Q: A phenylalanine near the end of the target chain, a CatB-related O-acetyltransferase from Escherichia coli, sits among the hydrophobic side chains of a 77-residue minibinder.

Target: KSVSWQHHLSFPTCHFSGNIRIGRFCSIASNVKIMGGNHPLNRFTTHMMTYNGEFDKFAMSEFERSWTLKPFITKPENPIIGNDVWIGNDVVLKGGIAIGDGAVIAANSVVTKDVPPYAIVAGVPAKIIRFRFDSNVIDELLRIKWWNYNYSDLPDNNKCDDINYFVEEMNRLISDGNIQERDYKKFNLSEVFRGL

Starting binder: GKKIHSLLIENASDIDSALSSDEIKDFVKEIVLDMYGTDDEEIIKIALKRLRKYLKEIKKQVKPNDIVEFVVEFDVN

Structure prediction before any mutation:
């Protein structure tokens, strides 16, 4: 039986580097990208000549001169994407930002700052258009963290568009002991790969 | 900084299926490349063998409906 990634994004068309931490129940559309690598803004040039190994080699091979490189970290940190996030087509994300649980990013946006939970953002640069729910409901959803439960145990889906019902029923189920979080087990495998 | 690789299995009952998949092979290949700078097939084979042995032990610690995440972390310069 194949592993389902509906609780996490399948990335056949995303231009992400490495493994990016993405929460559960996200819907991430095609061609979502992370901004390219950094260049130094405080050096005499932004050009890689001050840090890329091609340039000390080139100086020696072509001019018989030494050229000392100064290290620079070009790779931005990956963004962190929460749970229940919807990202539209052709969105560009700046590295190192956090996208809050329940957030929505409209297609073709360029997101340069953290996105609060349940915020809907759009534009270049992206700005908050509105929130999905009133702040009290958002606080309850963030406390409940429904994405940690088996979705078939969640309140009656016929009322999925009544958020107050959802919150009230979740609180009742939790209080009564009639719903339990799925166990989430994390295993560190780093030692498996050491000493190869 | 740190380099982090993770693989999420939504239901622990799918661990055996995942172990047979190209996803596990690709996961291991990516880690070996990042950690050691190589795509040597013998090293990947050894890593896969170790991983499969370790996952047999993990199956004893989880229930079929558990969510399981495997994480590999190591420092890079």
């Amino acid at each position: 039986k194949s592993v389902s990634w509906q609780h996490h994004l399948s990335f056949p068309t995303c231009h992400f580097s490495g493994n990016i931490r993405i929460g559960r129940f996200c819907s991430i559309a095609s061609n979502v990208k992370i901004m390219g690598g950094n260049h130094p803004l405080n050096r005499f040039t932004t050009h890689m000549m001050t840090y890329n190994g091609e340039f000390d080699k080139f100086a020696m091979s072509e001019f018989e001169r030494s050229w000392t490189l100064k290290p620079f970290i070009t790779k931005p940190e990956n963004p962190i994407i929460g749970n229940d996030v919807w990202i539209g087509n052709d969105v560009v994300l700046k590295g190192g930002i956090a996208i809050g649980d329940g957030a929505v990013i409209a297609a073709n946006s360029v997101v340069t700052k953290d996105v609060p939970p349940y915020a809907i953002v759009a534009g270049v640069p992206a700005k908050i258009i509105r929130f999905r729910f009133d702040s009290n409901v958002i606080d309850e959803l963030l406390r409940i963290k429904w994405w940690n439960y088996n979705y078939s145990d969640l309140p009656d889906n016929n009322k999925c568009d009544d958020i107050n019902y959802f919150v009230e029923e979740m609180n009742r189920l939790i209080s009564d002991g009639n719903i339990q979080e799925r166990d989430y087990k994390k295993f560190n495998l780093s030692e498996v790969f050491r000493g190869l | 900084g740190k380099k982090i690789h993770s693989l999420l299995i939504e239901n622990a009952s799918d661990i055996d299926s995942a172990l047979s998949s190209d996803e596990i092979k690709d996961f291991v290949k990516e880690i070996v490349l990042d950690m050691y700078g190589t795509d040597d097939e013998e090293i990947i084979k050894i890593a896969l063998k170790r991983l499969r042995k370790y996952l047999k032990e993990i199956k004893k610690q989880v229930k079929p409906n558990d969510i399981v995440e495997f994480v590999v972390e190591f420092d890079v310069n």

What holds the two together?

A: That phenylalanine is the target's F193, surrounded by the binder's V28, I31, M35, A47 and V72. The binder's second strand, including I67 to V71, pairs with the target's backbone from D183 to L189, while binder E10 forms a salt bridge with target R182. Every structure here, and every gain, loss or lack of change, is a computed estimate rather than a measurement.

Q: The first step is I46K, in the binder's third helix. What happens?

A: The mutation is predicted to be harmless. Lysine rests against the target's L196 as isoleucine does, probably because its long carbon stem can supply a similar surface. With nothing gained, the starting design remains the current lead.

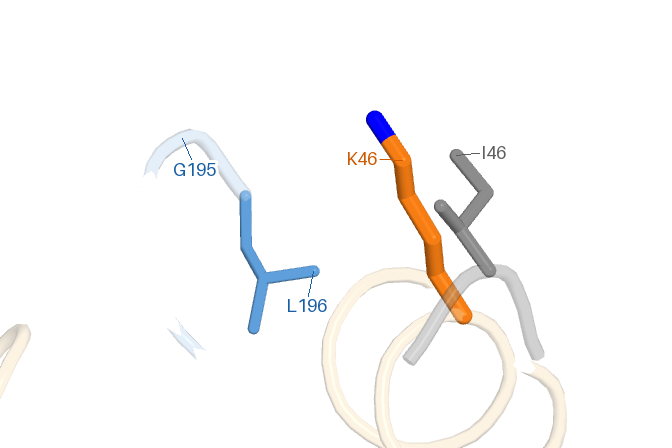
I46K beside target G195 and L196, with the old side chain gray, the new one orange and the target's residues blue. Only one of the repeated predictions is pictured each time, with dashes for its possible hydrogen bonds; the discussion ignores those that don't recur across predictions.

Q: And Q61E, further along that helix?

A: It is predicted to be helpful, and joins the current lead. Glutamine only grazes target K185 and F187, and glutamate makes no lasting contact, so local contacts do not explain the gain. The binder does shift, however: its first strand now pairs with the target, I4 with target N19 and S6 with target S17.

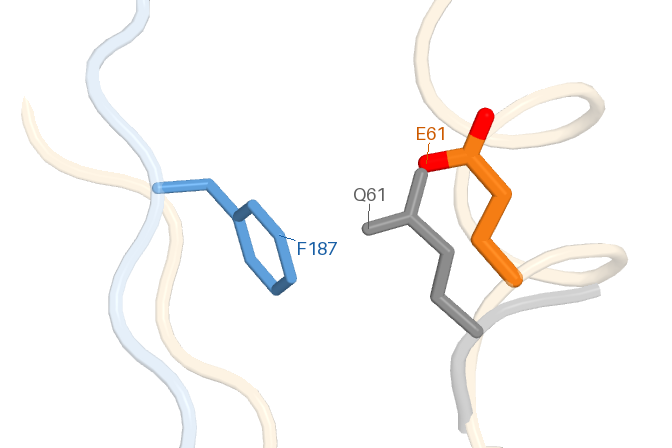
Q61E near target F187.

Q: What about E10L with N11Y, in the loop after the first strand?

A: Together they are predicted to be harmful. Leucine gives up E10's salt bridges to target R24 and R182. Tyrosine trades asparagine's hydrogen bond to R182 for packing on target L9, Y151 and R182. The binder moves and loses first-strand pairing, but neither mutation can be blamed alone.

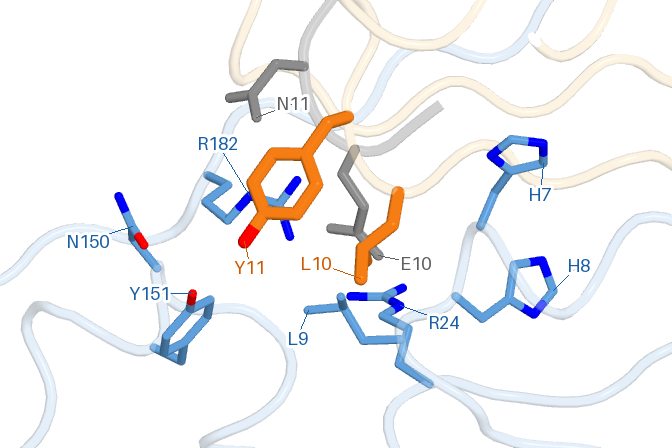
E10L and N11Y among target L9, R24, Y151 and R182.

Q: How does H5D fare, in the first strand?

A: It is predicted to be harmful. Histidine lies against target G18, whereas aspartate finds no steady partner, and backbone bonds to target H15 and S17 disappear as the binder shifts. Aspartate generally favors strands poorly, which may contribute.

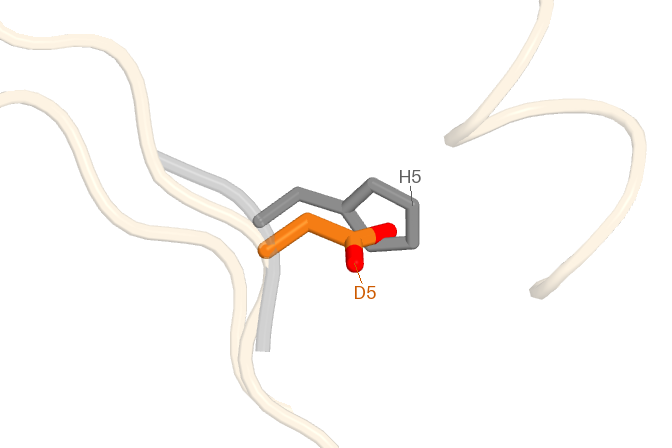
H5D, with the old binder laid onto the new pose and no target residue close enough to draw.

Q: Next come V28A in the second helix and V71A in the second strand.

A: The pair is predicted to be harmful. A28 hardly reaches target F193, which valine packs against. A71 keeps the backbone bonds to target F187 and L189, since these need no side chain. Thinner cover for F193 is a plausible cause, though first-strand contacts also go and the mutations are not separated.

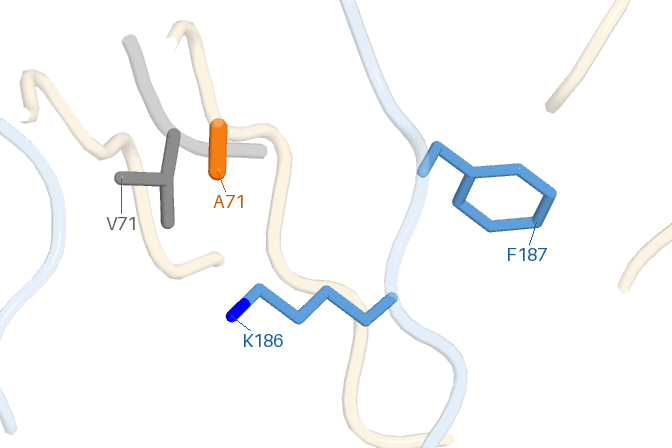
V71A beside target K186 and F187.

Q: What do L8A in the first strand and I24Y in the second helix do?

A: This step is predicted to be harmful. L8 shares a backbone bond with target H15 and packs on H15 and R24, while alanine only brushes target H7 and H8. Tyrosine loses I24's contact with target F16. The binder shifts, and either loss could matter.

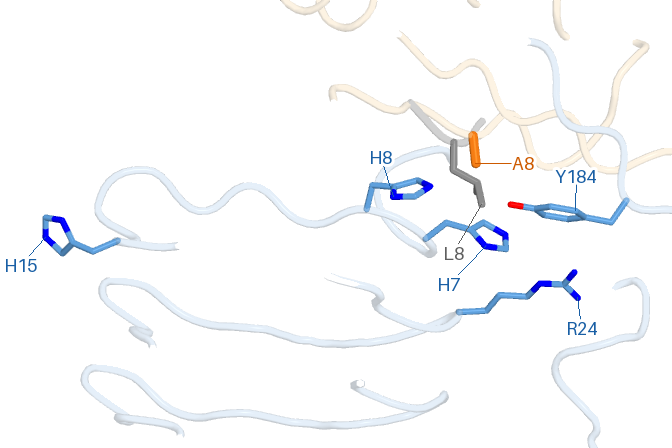
L8A near target H7, H8, H15, R24 and Y184.

Q: And L8V alone?

A: Valine is predicted to be harmful too. Leucine's contacts with target H15 and R24 give way to a faint touch on target Y184, and the first strand loses its pairing with target S17 and N19. The shorter side chain may seat this strand less well.

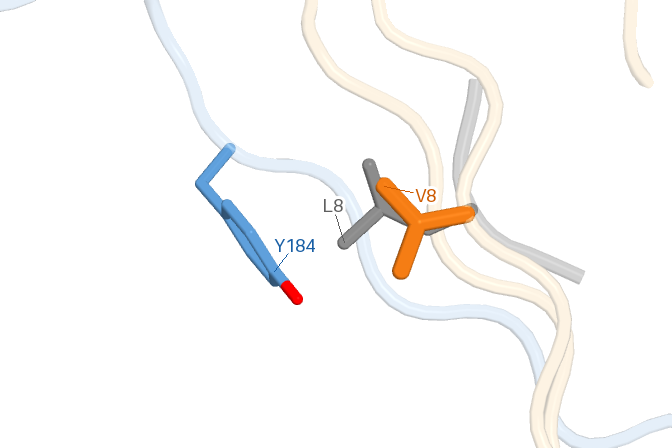
L8V near target Y184, with the old binder laid onto the new pose.

Q: What does E10Y do by itself?

A: On its own, it is predicted to be harmful. Tyrosine packs on target H8 and R24 and keeps a backbone hydrogen bond to R182, but cannot form glutamate's salt bridges. The binder shifts again. This suggests that the target's neighboring arginines favor negative charge over aromatic bulk.

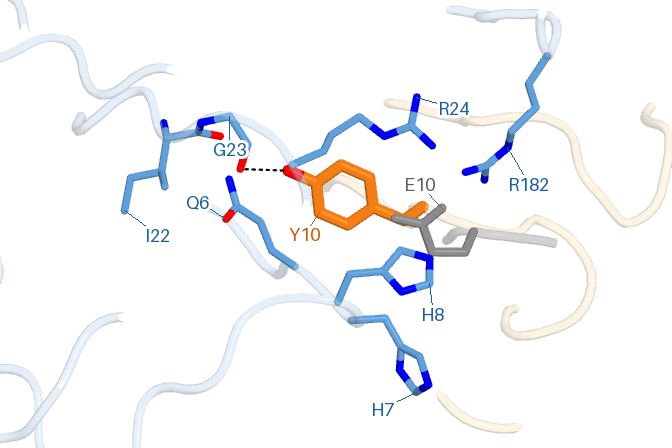
E10Y near target H8, R24 and R182.

Q: How about E23D in the second helix, with E69Y in the second strand?

A: The combination is predicted to be very harmful. In the current lead, E23 rests on target F16, while E69 forms a salt bridge with target R21 and a hydrogen bond with target Y184. Tyrosine would forfeit that salt bridge, but the mutant has no reliable placement, so the cause stays uncertain.

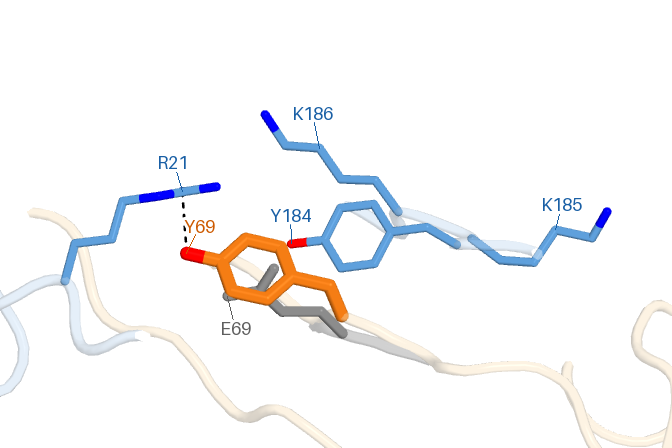
E69Y with target R21, Y184, K185 and K186.

Q: The next step combines L8I with N11Y.

A: It is predicted to be very helpful, and both mutations enter the current lead. Where asparagine only hydrogen-bonds to target R182, tyrosine does that, packs on target F11, Y151 and R182, and bonds to Y151's backbone. Its ring seems suited to this aromatic patch. Isoleucine merely grazes target Y184, much as valine does, so leucine's contacts are not indispensable. N11Y also appears in the harmful pair with E10L, so its setting may matter, but neither mutation earns the credit alone.

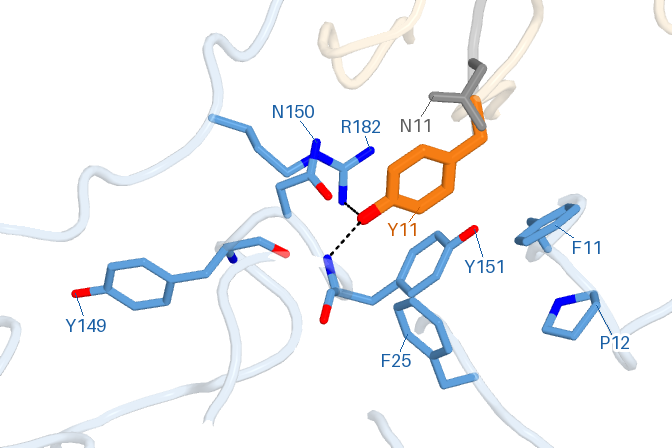
N11Y among target F11, N150, Y151 and R182.

Q: What about E30D in the second helix, with E61Q restoring the original glutamine?

A: These are predicted to be harmless, leaving the current lead unchanged. Position 30 exchanges packing on target F16 for a hydrogen bond to target H7. Position 61 loses a backbone hydrogen bond to target K185 and most of its contact with F187. Glutamate therefore seems dispensable there in this setting, unless the two effects cancel.

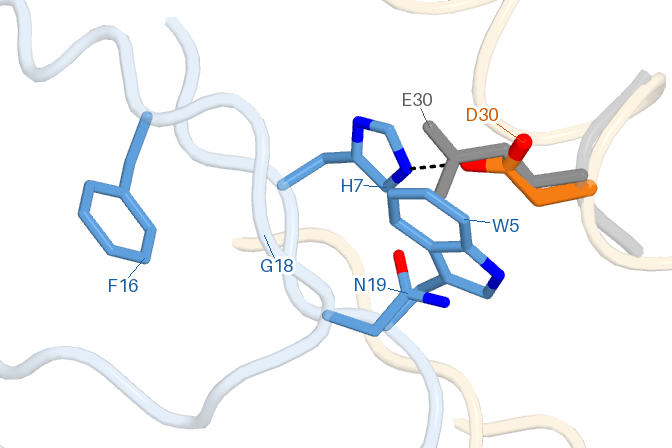
E30D near target H7 and F16.

Q: And I67W, at the start of the second strand?

A: Tryptophan is predicted to be very harmful. Isoleucine fits against target R24, R182 and Y184, while its backbone pairs with target D183 and K185. No trustworthy arrangement emerges for the mutant. The large ring probably crowds a spot where the backbones must lie close.

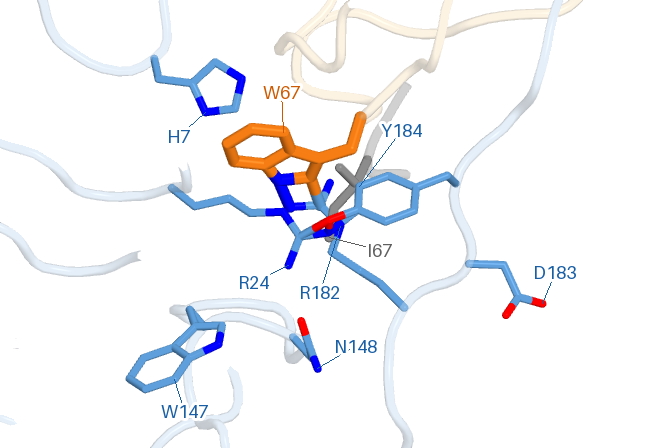
I67W among target R24, R182, D183 and Y184.

Q: How does Y36E fare, in the second helix?

A: The swap is predicted to be harmless, and is not kept. Tyrosine hydrogen-bonds to the backbone of target F193, G195 and L196, whereas glutamate retains only the packing on L196. Those bonds, at the very tip of the target chain, apparently add little.

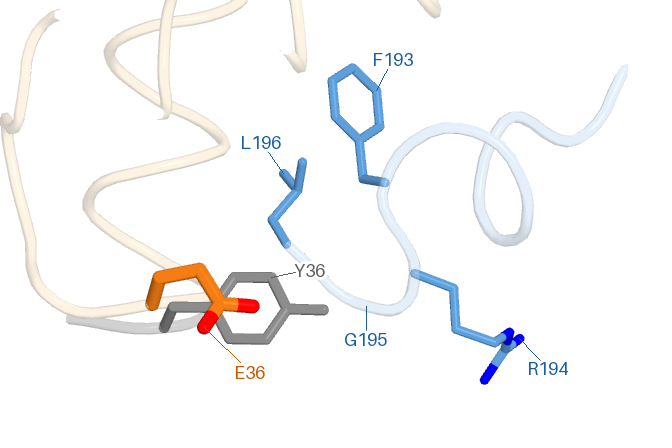
Y36E beside target F193, G195 and L196.

Q: What happens with E10Q and E23N?

A: Replacing both is predicted to be very harmful. Glutamine resembles glutamate in size and still touches target R24, but the salt bridges to R24 and R182 vanish, and binder Y11 loses contact with target F11. Position 23 has no steady contact before or after. Lost charge at position 10 is the likelier cause, though E23N could disturb its helix.

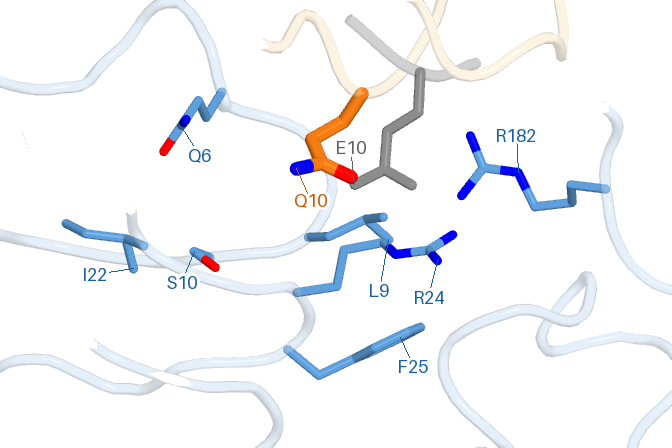
E10Q near target R24, F25 and R182.

Q: And E10L paired with E30T?

A: This pair is also predicted to be very harmful, and the binder's position becomes uncertain. The mutations replace the glutamate bridging target R24 and R182 and the one resting on target F16. The result fits the other substitutions at position 10 without isolating it.

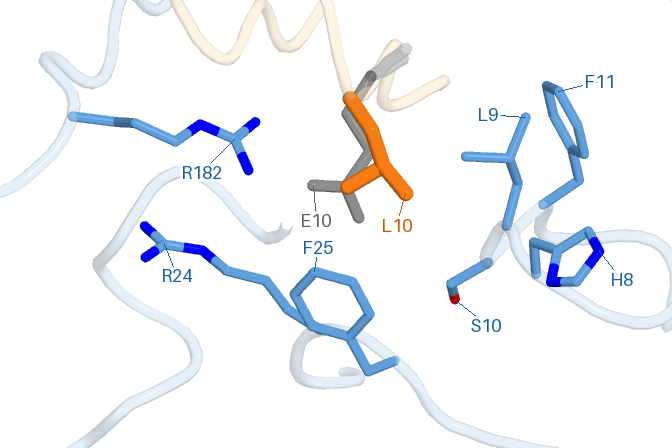
E10L near target F11, R24, F25 and R182.

Q: What does I4L do, in the first strand?

A: Small as it is, the mutation is predicted to be very harmful. Isoleucine has no steady target contact in the current lead, and leucine actually gains a backbone hydrogen bond to target N19. Elsewhere, though, binder E10 loses its salt bridge to target R24, and binder Y11 and F27 lose target F11 and F16, respectively. Isoleucine's preference for strands may help position this region, but local contacts do not explain the drop.

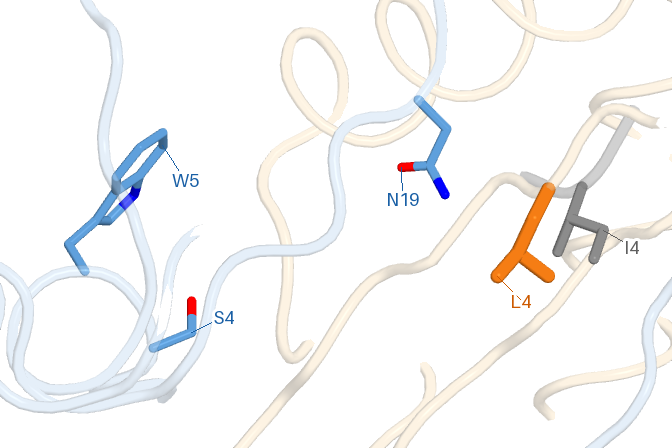
I4L near target S4, W5 and N19.

Q: How about V62A, in the loop before the second strand, with I67F?

A: They are predicted to be very harmful, with no dependable model of the complex. Alanine shortens a side chain that packs on target F187, and phenylalanine puts a ring where isoleucine fits against target R24, R182 and Y184. Crowding would agree with I67W, although V62A may contribute.

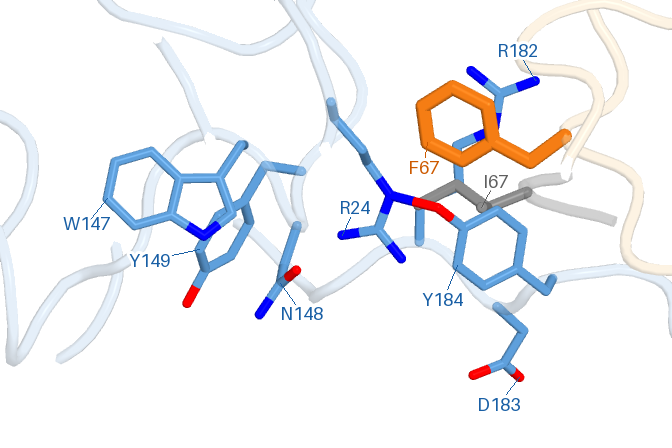
I67F among target R24, R182, D183 and Y184.

Q: And S6T in the first strand, with D14F in the first helix?

A: The pair is predicted to be helpful, and both are carried forward. Serine scarcely meets target F16, while threonine packs on it and pairs with its backbone. Phenylalanine reaches target P12, where aspartate has no steady contact. Binder I8 now pairs with target C14 as well. Threonine's liking for strands and the ring's contact with proline could both contribute.

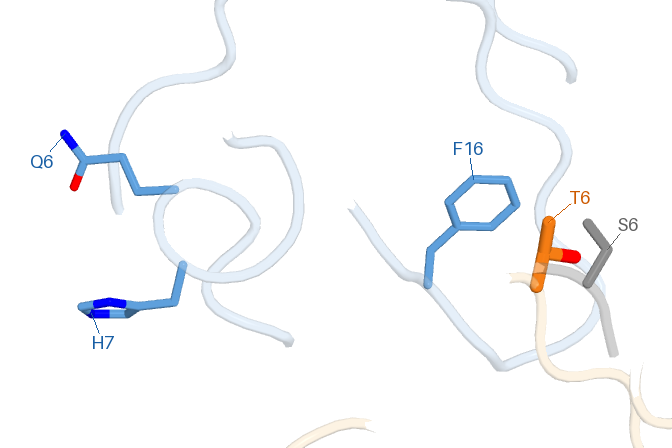
S6T near target Q6, H7 and F16.

Q: Which design comes out best overall?

A: The one carrying S6T, L8I, N11Y, D14F and Q61E. It is predicted to be far better than the start, with a confidently modelled interface.

Best design: GKKIHTLIIEYASFIDSALSSDEIKDFVKEIVLDMYGTDDEEIIKIALKRLRKYLKEIKKEVKPNDIVEFVVEFDVN

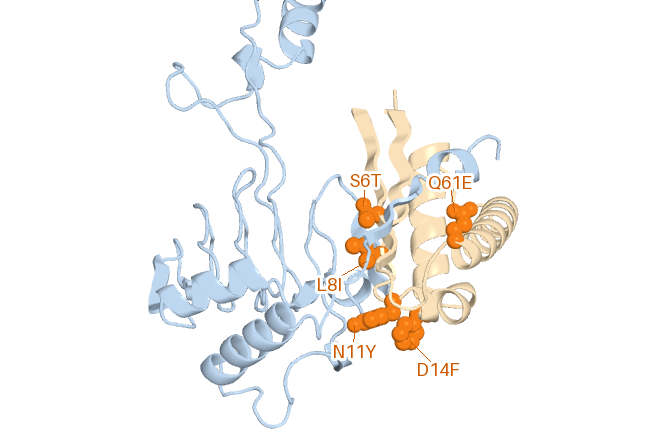
The whole final complex, with the target pale blue, the binder pale orange and the side chains that differ from the start as orange spheres.

Q: So what does this target want from a binder?

A: The predictions favor backbone pairing along two stretches: the binder's second strand with target D183 to L189, and its first strand with target C14 to G18. Strand-friendly I4, T6 and I8 line that first strand, with H5 preferred over aspartate.

They favor glutamate at binder position 10, facing target R24 and R182, and a compact hydrophobic side chain such as isoleucine at 67. The best design also sets aromatic rings at 11 and 14 against the target's F11, Y151 and P12, although each arrives with another mutation. Hydrophobic binder residues cover the rest: V28, I31, M35, A47 and V72 around target F193, and I58, V62, V68 and F70 on target F187.

Binder positions 36 and 46, by the target's tip, tolerate the charged replacements tried. The predictions argue against removing the charge at 10, putting large rings at 67, or assuming that conservative first-strand mutations such as I4L and L8V are safe.